Designing a Helical Minibinder for the Thioesterase PaaI

A methionine, with its long, flexible, oily side chain, marks the opening loop of the target, the acyl-coenzyme A thioesterase PaaI. Nothing here was tested at the bench: structures and binding effects alike were computed.

Target sequence: MMHAARLNADELANACARVMWDDDQASQRLGMTLDQIAPGTATISMAITPEMTNGHGTCHGGYIFTLADSAFAFACNSYNQRAVAQHCSVTYIAPAFEGDRLTAMASEISRRGRGGIYDIRITNQRGEHVAEFRGHSRTVKGTHLPQPDGES

Starting binder, 91 residues: MEERVRLVLLRAYVAAVAALIRSKKAPNPEFARRYRELYKEVEAFYKEVERRHDNGEFSSDEEVAEAEAEVAELERRYRELVREVREEERQ

The predicted pose of the binder on its target:
């Protein structure tokens, strides 16, 4: 069995993200792109389609939440230790509209023991601030990539 | 040349891991077998590239390009198998 021992930190983060992305139907069905990944960080973008808007022509907040949640998930899982969302909060700052391209930038605030705190900033194609999201992660058993000499 | 070979190794590593994971959750034994066979092919390719890299045996851009083409073909075969399995699951 192959194992991660020869990967540097950036390569490990990329391998974890690529394996996760391969089976991430939610992100892919919504047209998300994984733009950048590094240890504790992820950048994901998504175009706002007509199917994402409400009856007032604005993007439903649930789609904005999902974009932020995906960026959060990739950032907190970038160390080859499975992590799940424990608590998330979002503050919507400005509306998004059909034709916008939203970019979620996740960055690690703290990672200690089994817990992590991540801030995700969402901006549109003009750099305007659309939302802020904070995710609290917790590691669980398992890895994304096989571990050397470890139990599977 | 070094960065390109490391990327080939990373791409092969990811494809192998992905195939192995899918073999364990495949919907039937035939798909599980096909994923395991692809895993073995990718693993063999990875080990050969790793051996050549460790021994300094990549001496030209052409040799690196050949490895890049081979991993790309393995990735294409993987994506095709995933597509086939997903189509079967929709039935």
């Amino acid at each position: 069995m192959m194992h991660a021992a020869r990967l540097n930190a950036d390569e490990l983060a990329n391998a974890c993200a690529r394996v996760m992305w391969d089976d991430d139907q939610a992100s892919q069905r919504l047209g998300m792109t994984l733009d950048q990944i590094a240890p504790g960080t992820a950048t994901i973008s998504m175009a706002i389609t007509p199917e994402m808007t409400n009856g007032h022509g604005t993007c439903h907040g649930g789609y904005i939440f999902t974009l932020a949640d995906s960026a959060f998930a990739f950032a907190c899982n970038s160390y080859n230790q499975r992590a799940v969302a424990q608590h998330c909060s979002v503050t919507y700052i400005a509306p998004a509209f059909e034709g916008d391209r939203l970019t979620a930038m996740a960055s690690e605030i703290s990672r200690r023991g089994r817990g992590g705190i991540y801030d995700i900033r969402i901006t549109n194609q003009r750099g305007e601030h659309v939302a802020e999201f904070r995710g609290h992660s917790r590691t669980v058993k398992g890895t994304h990539l096989p571990q050397p000499d470890g139990e599977s | 040349m070094e960065e390109r070979v490391r990327l080939v190794l990373l791409r092969a590593y990811v494809a192998a891991v992905a195939a192995l994971i899918r073999s364990k959750k495949a919907p039937n034994p035939e798909f599980a077998r096909r994923y395991r066979e692809l895993y073995k092919e990718v693993e063999a390719f990875y080990k050969e590239v790793e051996r050549r890299h460790d021994n300094g045996e990549f001496s030209s851009d052409e040799e690196v390009a050949e490895a890049e083409a081979e991993v790309a073909e393995l990735e294409r075969r993987y994506r095709e198998l995933v597509r086939e399995v997903r189509e079967e699951e929709r039935q």

That methionine, Met2, lay at one end of a site that ran along a target helix to Asp22 and Asp23, with Leu145 and Pro146 alongside. The binder's first helix made most of the contacts. Each step below altered the binder and was compared with the working design, the best so far.

Introduced into the starting design, tyrosine 13 to histidine and arginine 86 to histidine produced a large predicted loss in binding. Tyr13 had rested against the target's Met2, His3, Leu7 and Leu145, and Arg86 had formed a salt bridge with its Asp23. Histidine, smaller and mostly uncharged, probably filled these roles poorly, but the variant could not be placed reliably on the target. Both replacements were discarded.

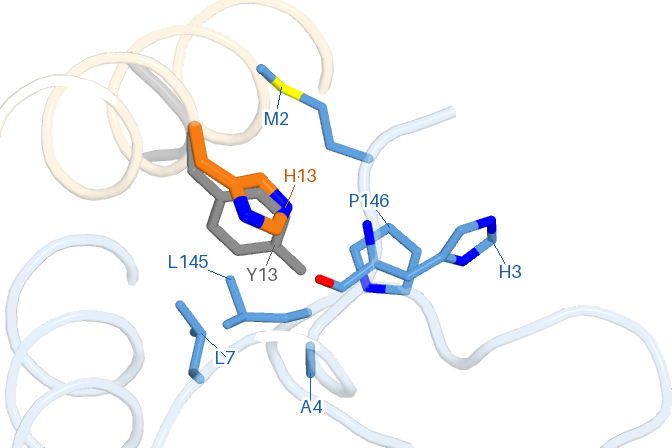
Tyrosine 13 to histidine near target Met2, His3 and Leu7, with the old side chain gray, the new one orange and target residues blue. The close-ups each come from a single predicted structure, whose polar contacts are dashed; the description keeps to bonds found in a majority of the models.

In the variant with arginine 6 to histidine and valine 14 to tyrosine, the modelled hold was much weaker. The binder's Arg6 had bridged to target Glu11 and hydrogen-bonded to the backbone of the target's own Arg6; histidine kept only a hydrogen bond to Glu11. Tyr14 met target Ala15 and Arg18 as valine had, but the binder's Leu10 and Tyr13 lost contacts, perhaps displaced by its bulk. Neither replacement was kept.

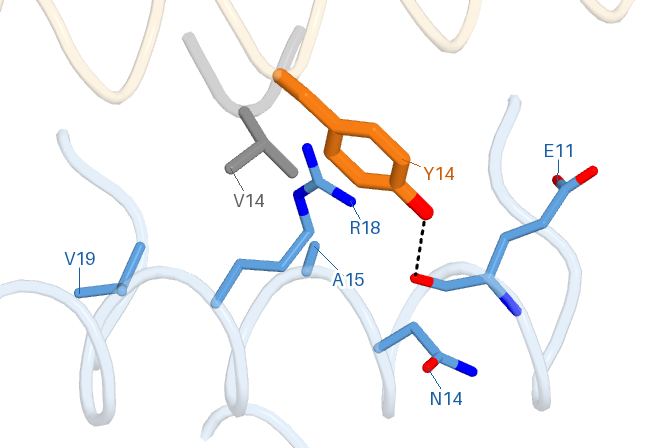
Valine 14 to tyrosine beside target Ala15 and Arg18.

For isoleucine 21 to asparagine with glutamate 50 to leucine, the prediction was, in a word, neutral. Either residue at position 21 only grazed target Val19. Leu50 gave up a salt bridge to target Arg6 but still lay against it, suggesting that the charge was dispensable. The working design stayed as it was.

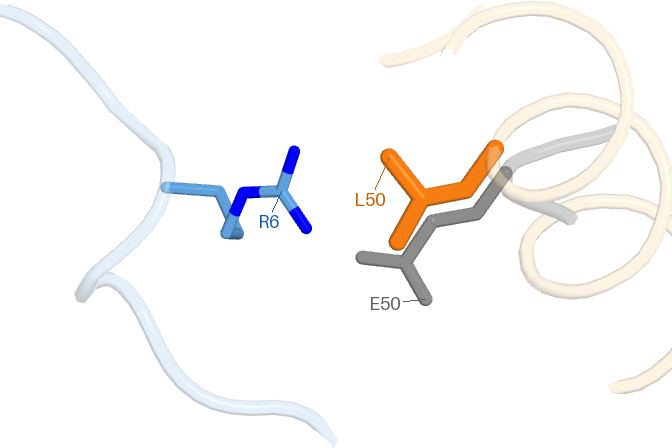
Glutamate 50 to leucine beside target Arg6.

Swapping in arginine 6 to leucine and glutamate 50 to methionine left a far weaker predicted binder, with no dependable docking position, and the pair was dropped. The salt bridges to target Glu11 and Arg6 were no longer possible. Since an uncharged position 50 had just been tolerated, losing the binder's arginine was the likelier cause.

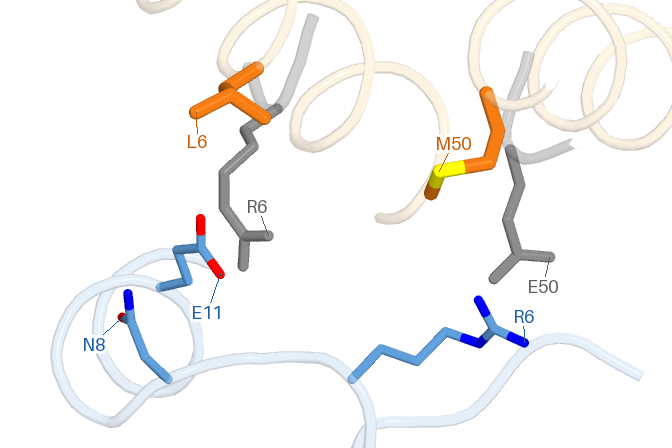
Arginine 6 to leucine and glutamate 50 to methionine, with target Arg6, Asn8 and Glu11.

Given alanine 12 to tyrosine and tyrosine 13 to phenylalanine, predicted binding rose. Ala12 had brushed target Met2, while Tyr12 found no lasting partner. Phe13 lost the hydrogen bond to the backbone of target Ala4 but packed against that residue and kept its other neighbours. These largely nonpolar surroundings may have preferred a ring without a hydroxyl, although the replacements were not tested separately. Both entered the working design.

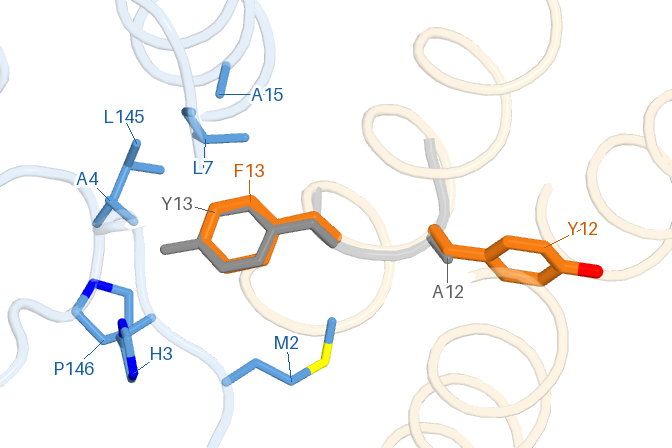
Alanine 12 to tyrosine and tyrosine 13 to phenylalanine near target Met2, Ala4 and Leu7.

According to the model, isoleucine 21 to leucine with tyrosine 78 to leucine sharply decreased binding. Position 21 remained marginal. Tyr78, on the third helix, had both touched and hydrogen-bonded to target Asp22, and the shorter, nonpolar leucine did neither. That probably explained the loss, and the pair was rejected.

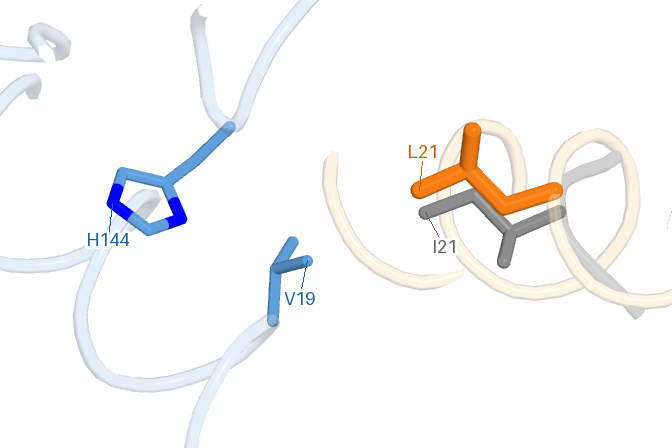
Isoleucine 21 to leucine near target Val19 and His144.

Introduced together, leucine 10 to tyrosine and phenylalanine 13 to tyrosine produced a large computed loss. The hydrogen bond to target Ala4 returned, but position 10 no longer touched target Leu7, and the binder's Val17 lost target Val19. Beyond undoing the earlier change at 13, the variant may have wedged too large a ring against the target helix. It was set aside.

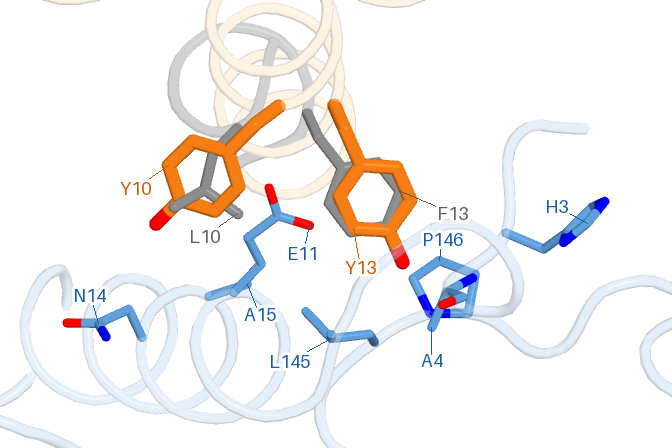
Leucine 10 and phenylalanine 13, each to tyrosine, near target Ala4, Glu11 and Ala15.

With isoleucine 21 to asparagine and glutamate 88 to alanine, the predicted hold was stronger. Asn21 still only skimmed target Val19, and position 88 had no steady partner before or after. Elsewhere, the binder's Phe13 reached target Pro146 and its Val14 reached Val19, hinting at closer seating, though the replaced residues' own contacts did not explain the gain. Both were carried forward.

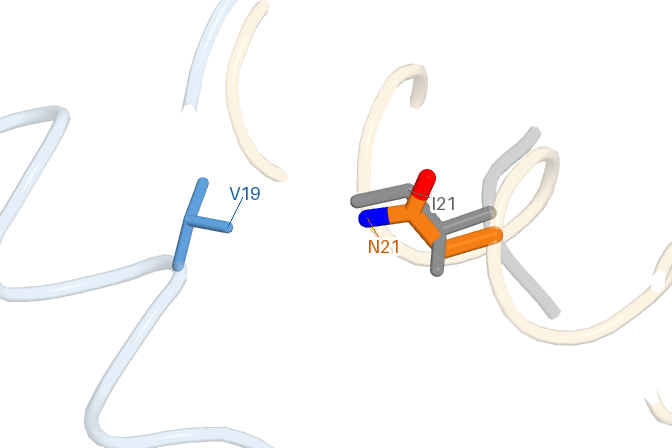
Isoleucine 21 to asparagine near target Val19.

Valine 14 to asparagine with alanine 16 to valine was predicted to be much worse. Asn14 hydrogen-bonded to the target's Asn14 but lost Val19, and Val16 lacked alanine's contact with target Met2. The binder's Leu10, Phe13 and Val17 each lost a partner, though the first two found new ones. The added bond apparently could not repay the disturbed packing, and neither replacement stayed.

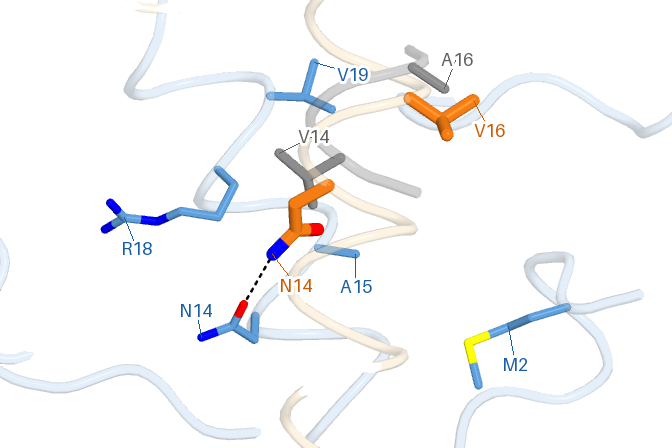
Valine 14 to asparagine and alanine 16 to valine, with target Met2, Asn14 and Val19.

Swapping in phenylalanine 13 to methionine, lysine 25 to aspartate and tyrosine 46 to phenylalanine gave a weaker modelled binder. Met13 missed target Ala4 and Pro146, and Asp25 forfeited lysine's salt bridge to target Asp23. Position 46 still touched target Met2, so the other two replacements seemed the likelier causes. All were discarded.

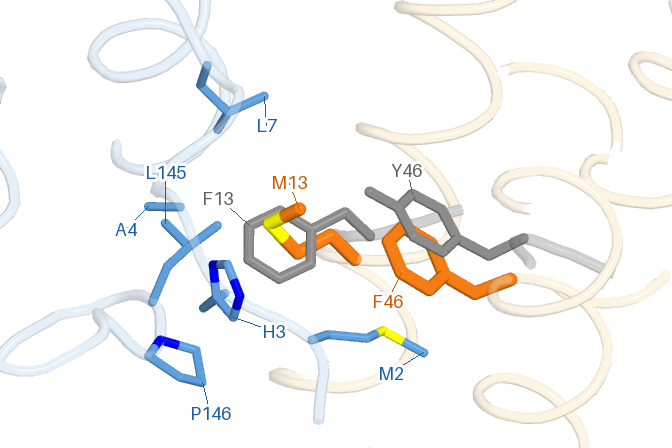
Phenylalanine 13 to methionine and tyrosine 46 to phenylalanine near target Met2, Ala4 and Pro146.

Given alanine 18 to glycine and arginine 22 to lysine, computed binding dropped. Lys22 preserved the salt bridges to target Asp22 and Asp23 but lost the hydrogen bond to the Asp22 backbone, which the binder's Arg86 picked up. Gly18, like alanine, scarcely met the target and may have loosened the helix. The pair was not retained.

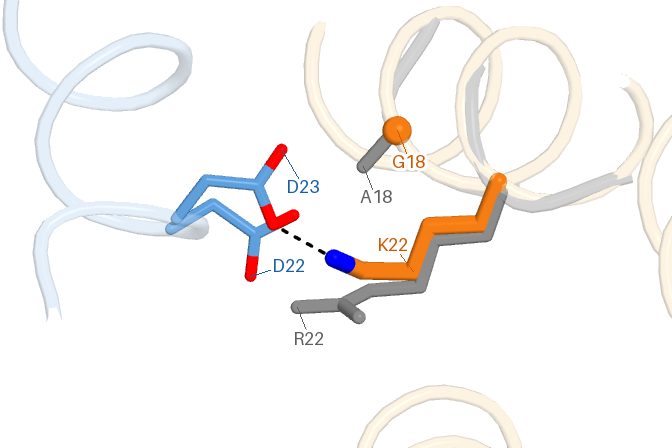
Alanine 18 to glycine and arginine 22 to lysine beside target Asp22 and Asp23.

In the model, arginine 6 to lysine, leucine 10 to aspartate and phenylalanine 13 to tryptophan greatly decreased binding, leaving no trustworthy arrangement of the complex. Aspartate replaced a leucine that had packed against target Glu11, Ala15 and Arg18, so repulsion from Glu11 was plausible. Lysine's fewer hydrogen-bond donors or tryptophan's size could also have contributed. All three were dropped.

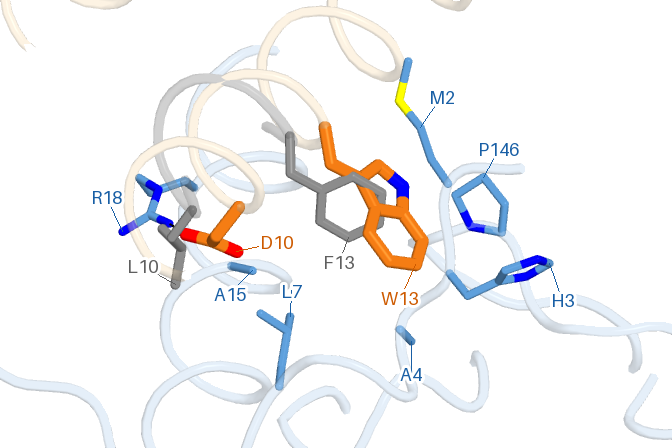
Leucine 10 to aspartate and phenylalanine 13 to tryptophan, with target Leu7, Ala15 and Arg18.

Introduced into the working design, alanine 18 to valine, lysine 47 to phenylalanine and glutamate 50 to leucine produced a predicted gain. Val18 settled against target Val19 and Asp22, where alanine had barely reached. Phe47 covered target Met1 and Met2, whereas lysine had made no steady contact. Leu50 again traded its salt bridge for packing alone on target Arg6. The added nonpolar contact at 18 and 47 offered the likeliest explanation, and all three were adopted.

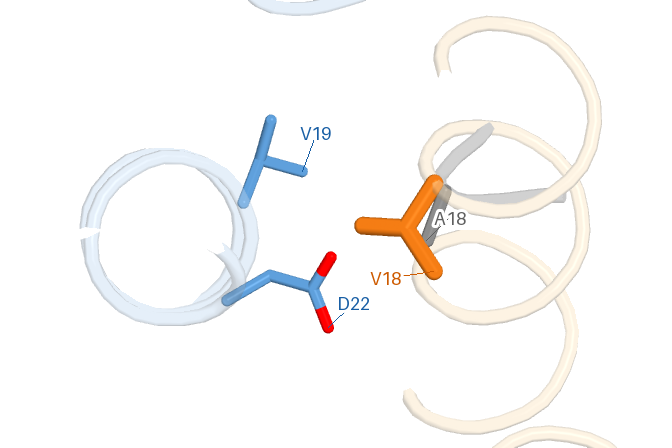
Alanine 18 to valine beside target Val19 and Asp22.

With arginine 22 to lysine, glutamate 43 to isoleucine and leucine 50 to histidine, the expected hold was weaker. Ile43 still touched target Met2, and His50 added a hydrogen bond to target Arg6. Lys22, however, again lacked the bond to the target backbone, and the binder's Arg86 lost its bridge to Asp23. The recurrence implicated lysine without isolating it, and the variant was rejected.

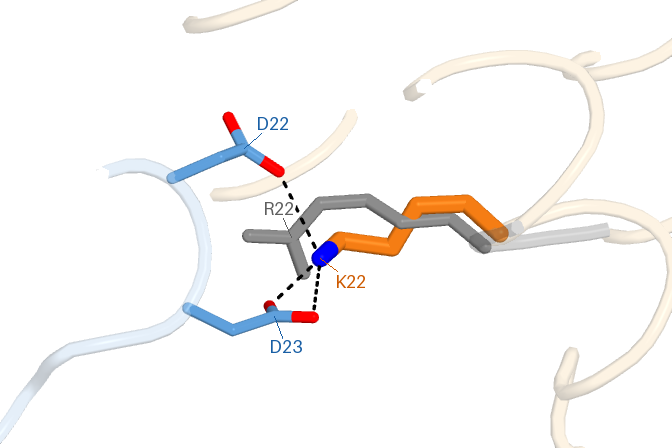
Arginine 22 to lysine beside target Asp22 and Asp23.

For leucine 10 to phenylalanine, phenylalanine 13 to serine and glutamate 43 to leucine, the prediction was far worse. Phe10 added contact with target Asn14, and position 43 shifted from target Met2 to Met1. Ser13 retained only Met2, and the binder's Val17 lost target Pro146. Emptying the space that the ring at 13 had filled probably did most of the harm. None was kept.

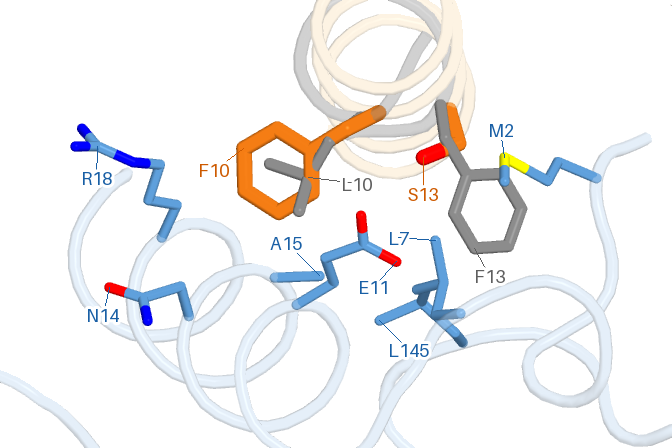
Leucine 10 to phenylalanine and phenylalanine 13 to serine, with target Met2, Leu7 and Asn14.

The best design therefore carried Tyr12, Phe13, Val18, Asn21, Phe47, Leu50 and Ala88. It was predicted to bind far better than the starting design, through a confidently modelled interface.

Final sequence: MEERVRLVLLRYFVAAVVALNRSKKAPNPEFARRYRELYKEVEAFYFEVLRRHDNGEFSSDEEVAEAEAEVAELERRYRELVREVREAERQ

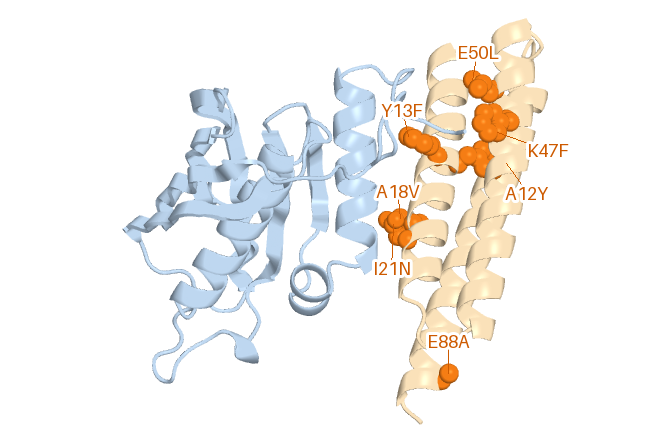
The final complex, with the target pale blue, the binder pale orange and side chains that differ from the start as orange spheres.

The predictions favored a nonpolar stripe on the binder's first helix: phenylalanine at 13 among the target's Met2, Leu7, Leu145 and Pro146, leucine at 10, small alanine at 16, and compact valines at 14, 17 and 18. On the second helix, aromatic rings at 46 and 47 covered target Met2, and position 50 needed no charge. Polar anchors flanked the stripe, with the binder's Arg6 facing target Glu11, and its Arg22, Lys25, Tyr78 and Arg86 engaging target Asp22 and Asp23. Because replacements always came in groups, individual preferences remained inferences. On that evidence, the predictions argued against rings or polar residues at 10 and 14, anything other than phenylalanine at 13, and giving up the polar anchors, even by exchanging arginine for lysine.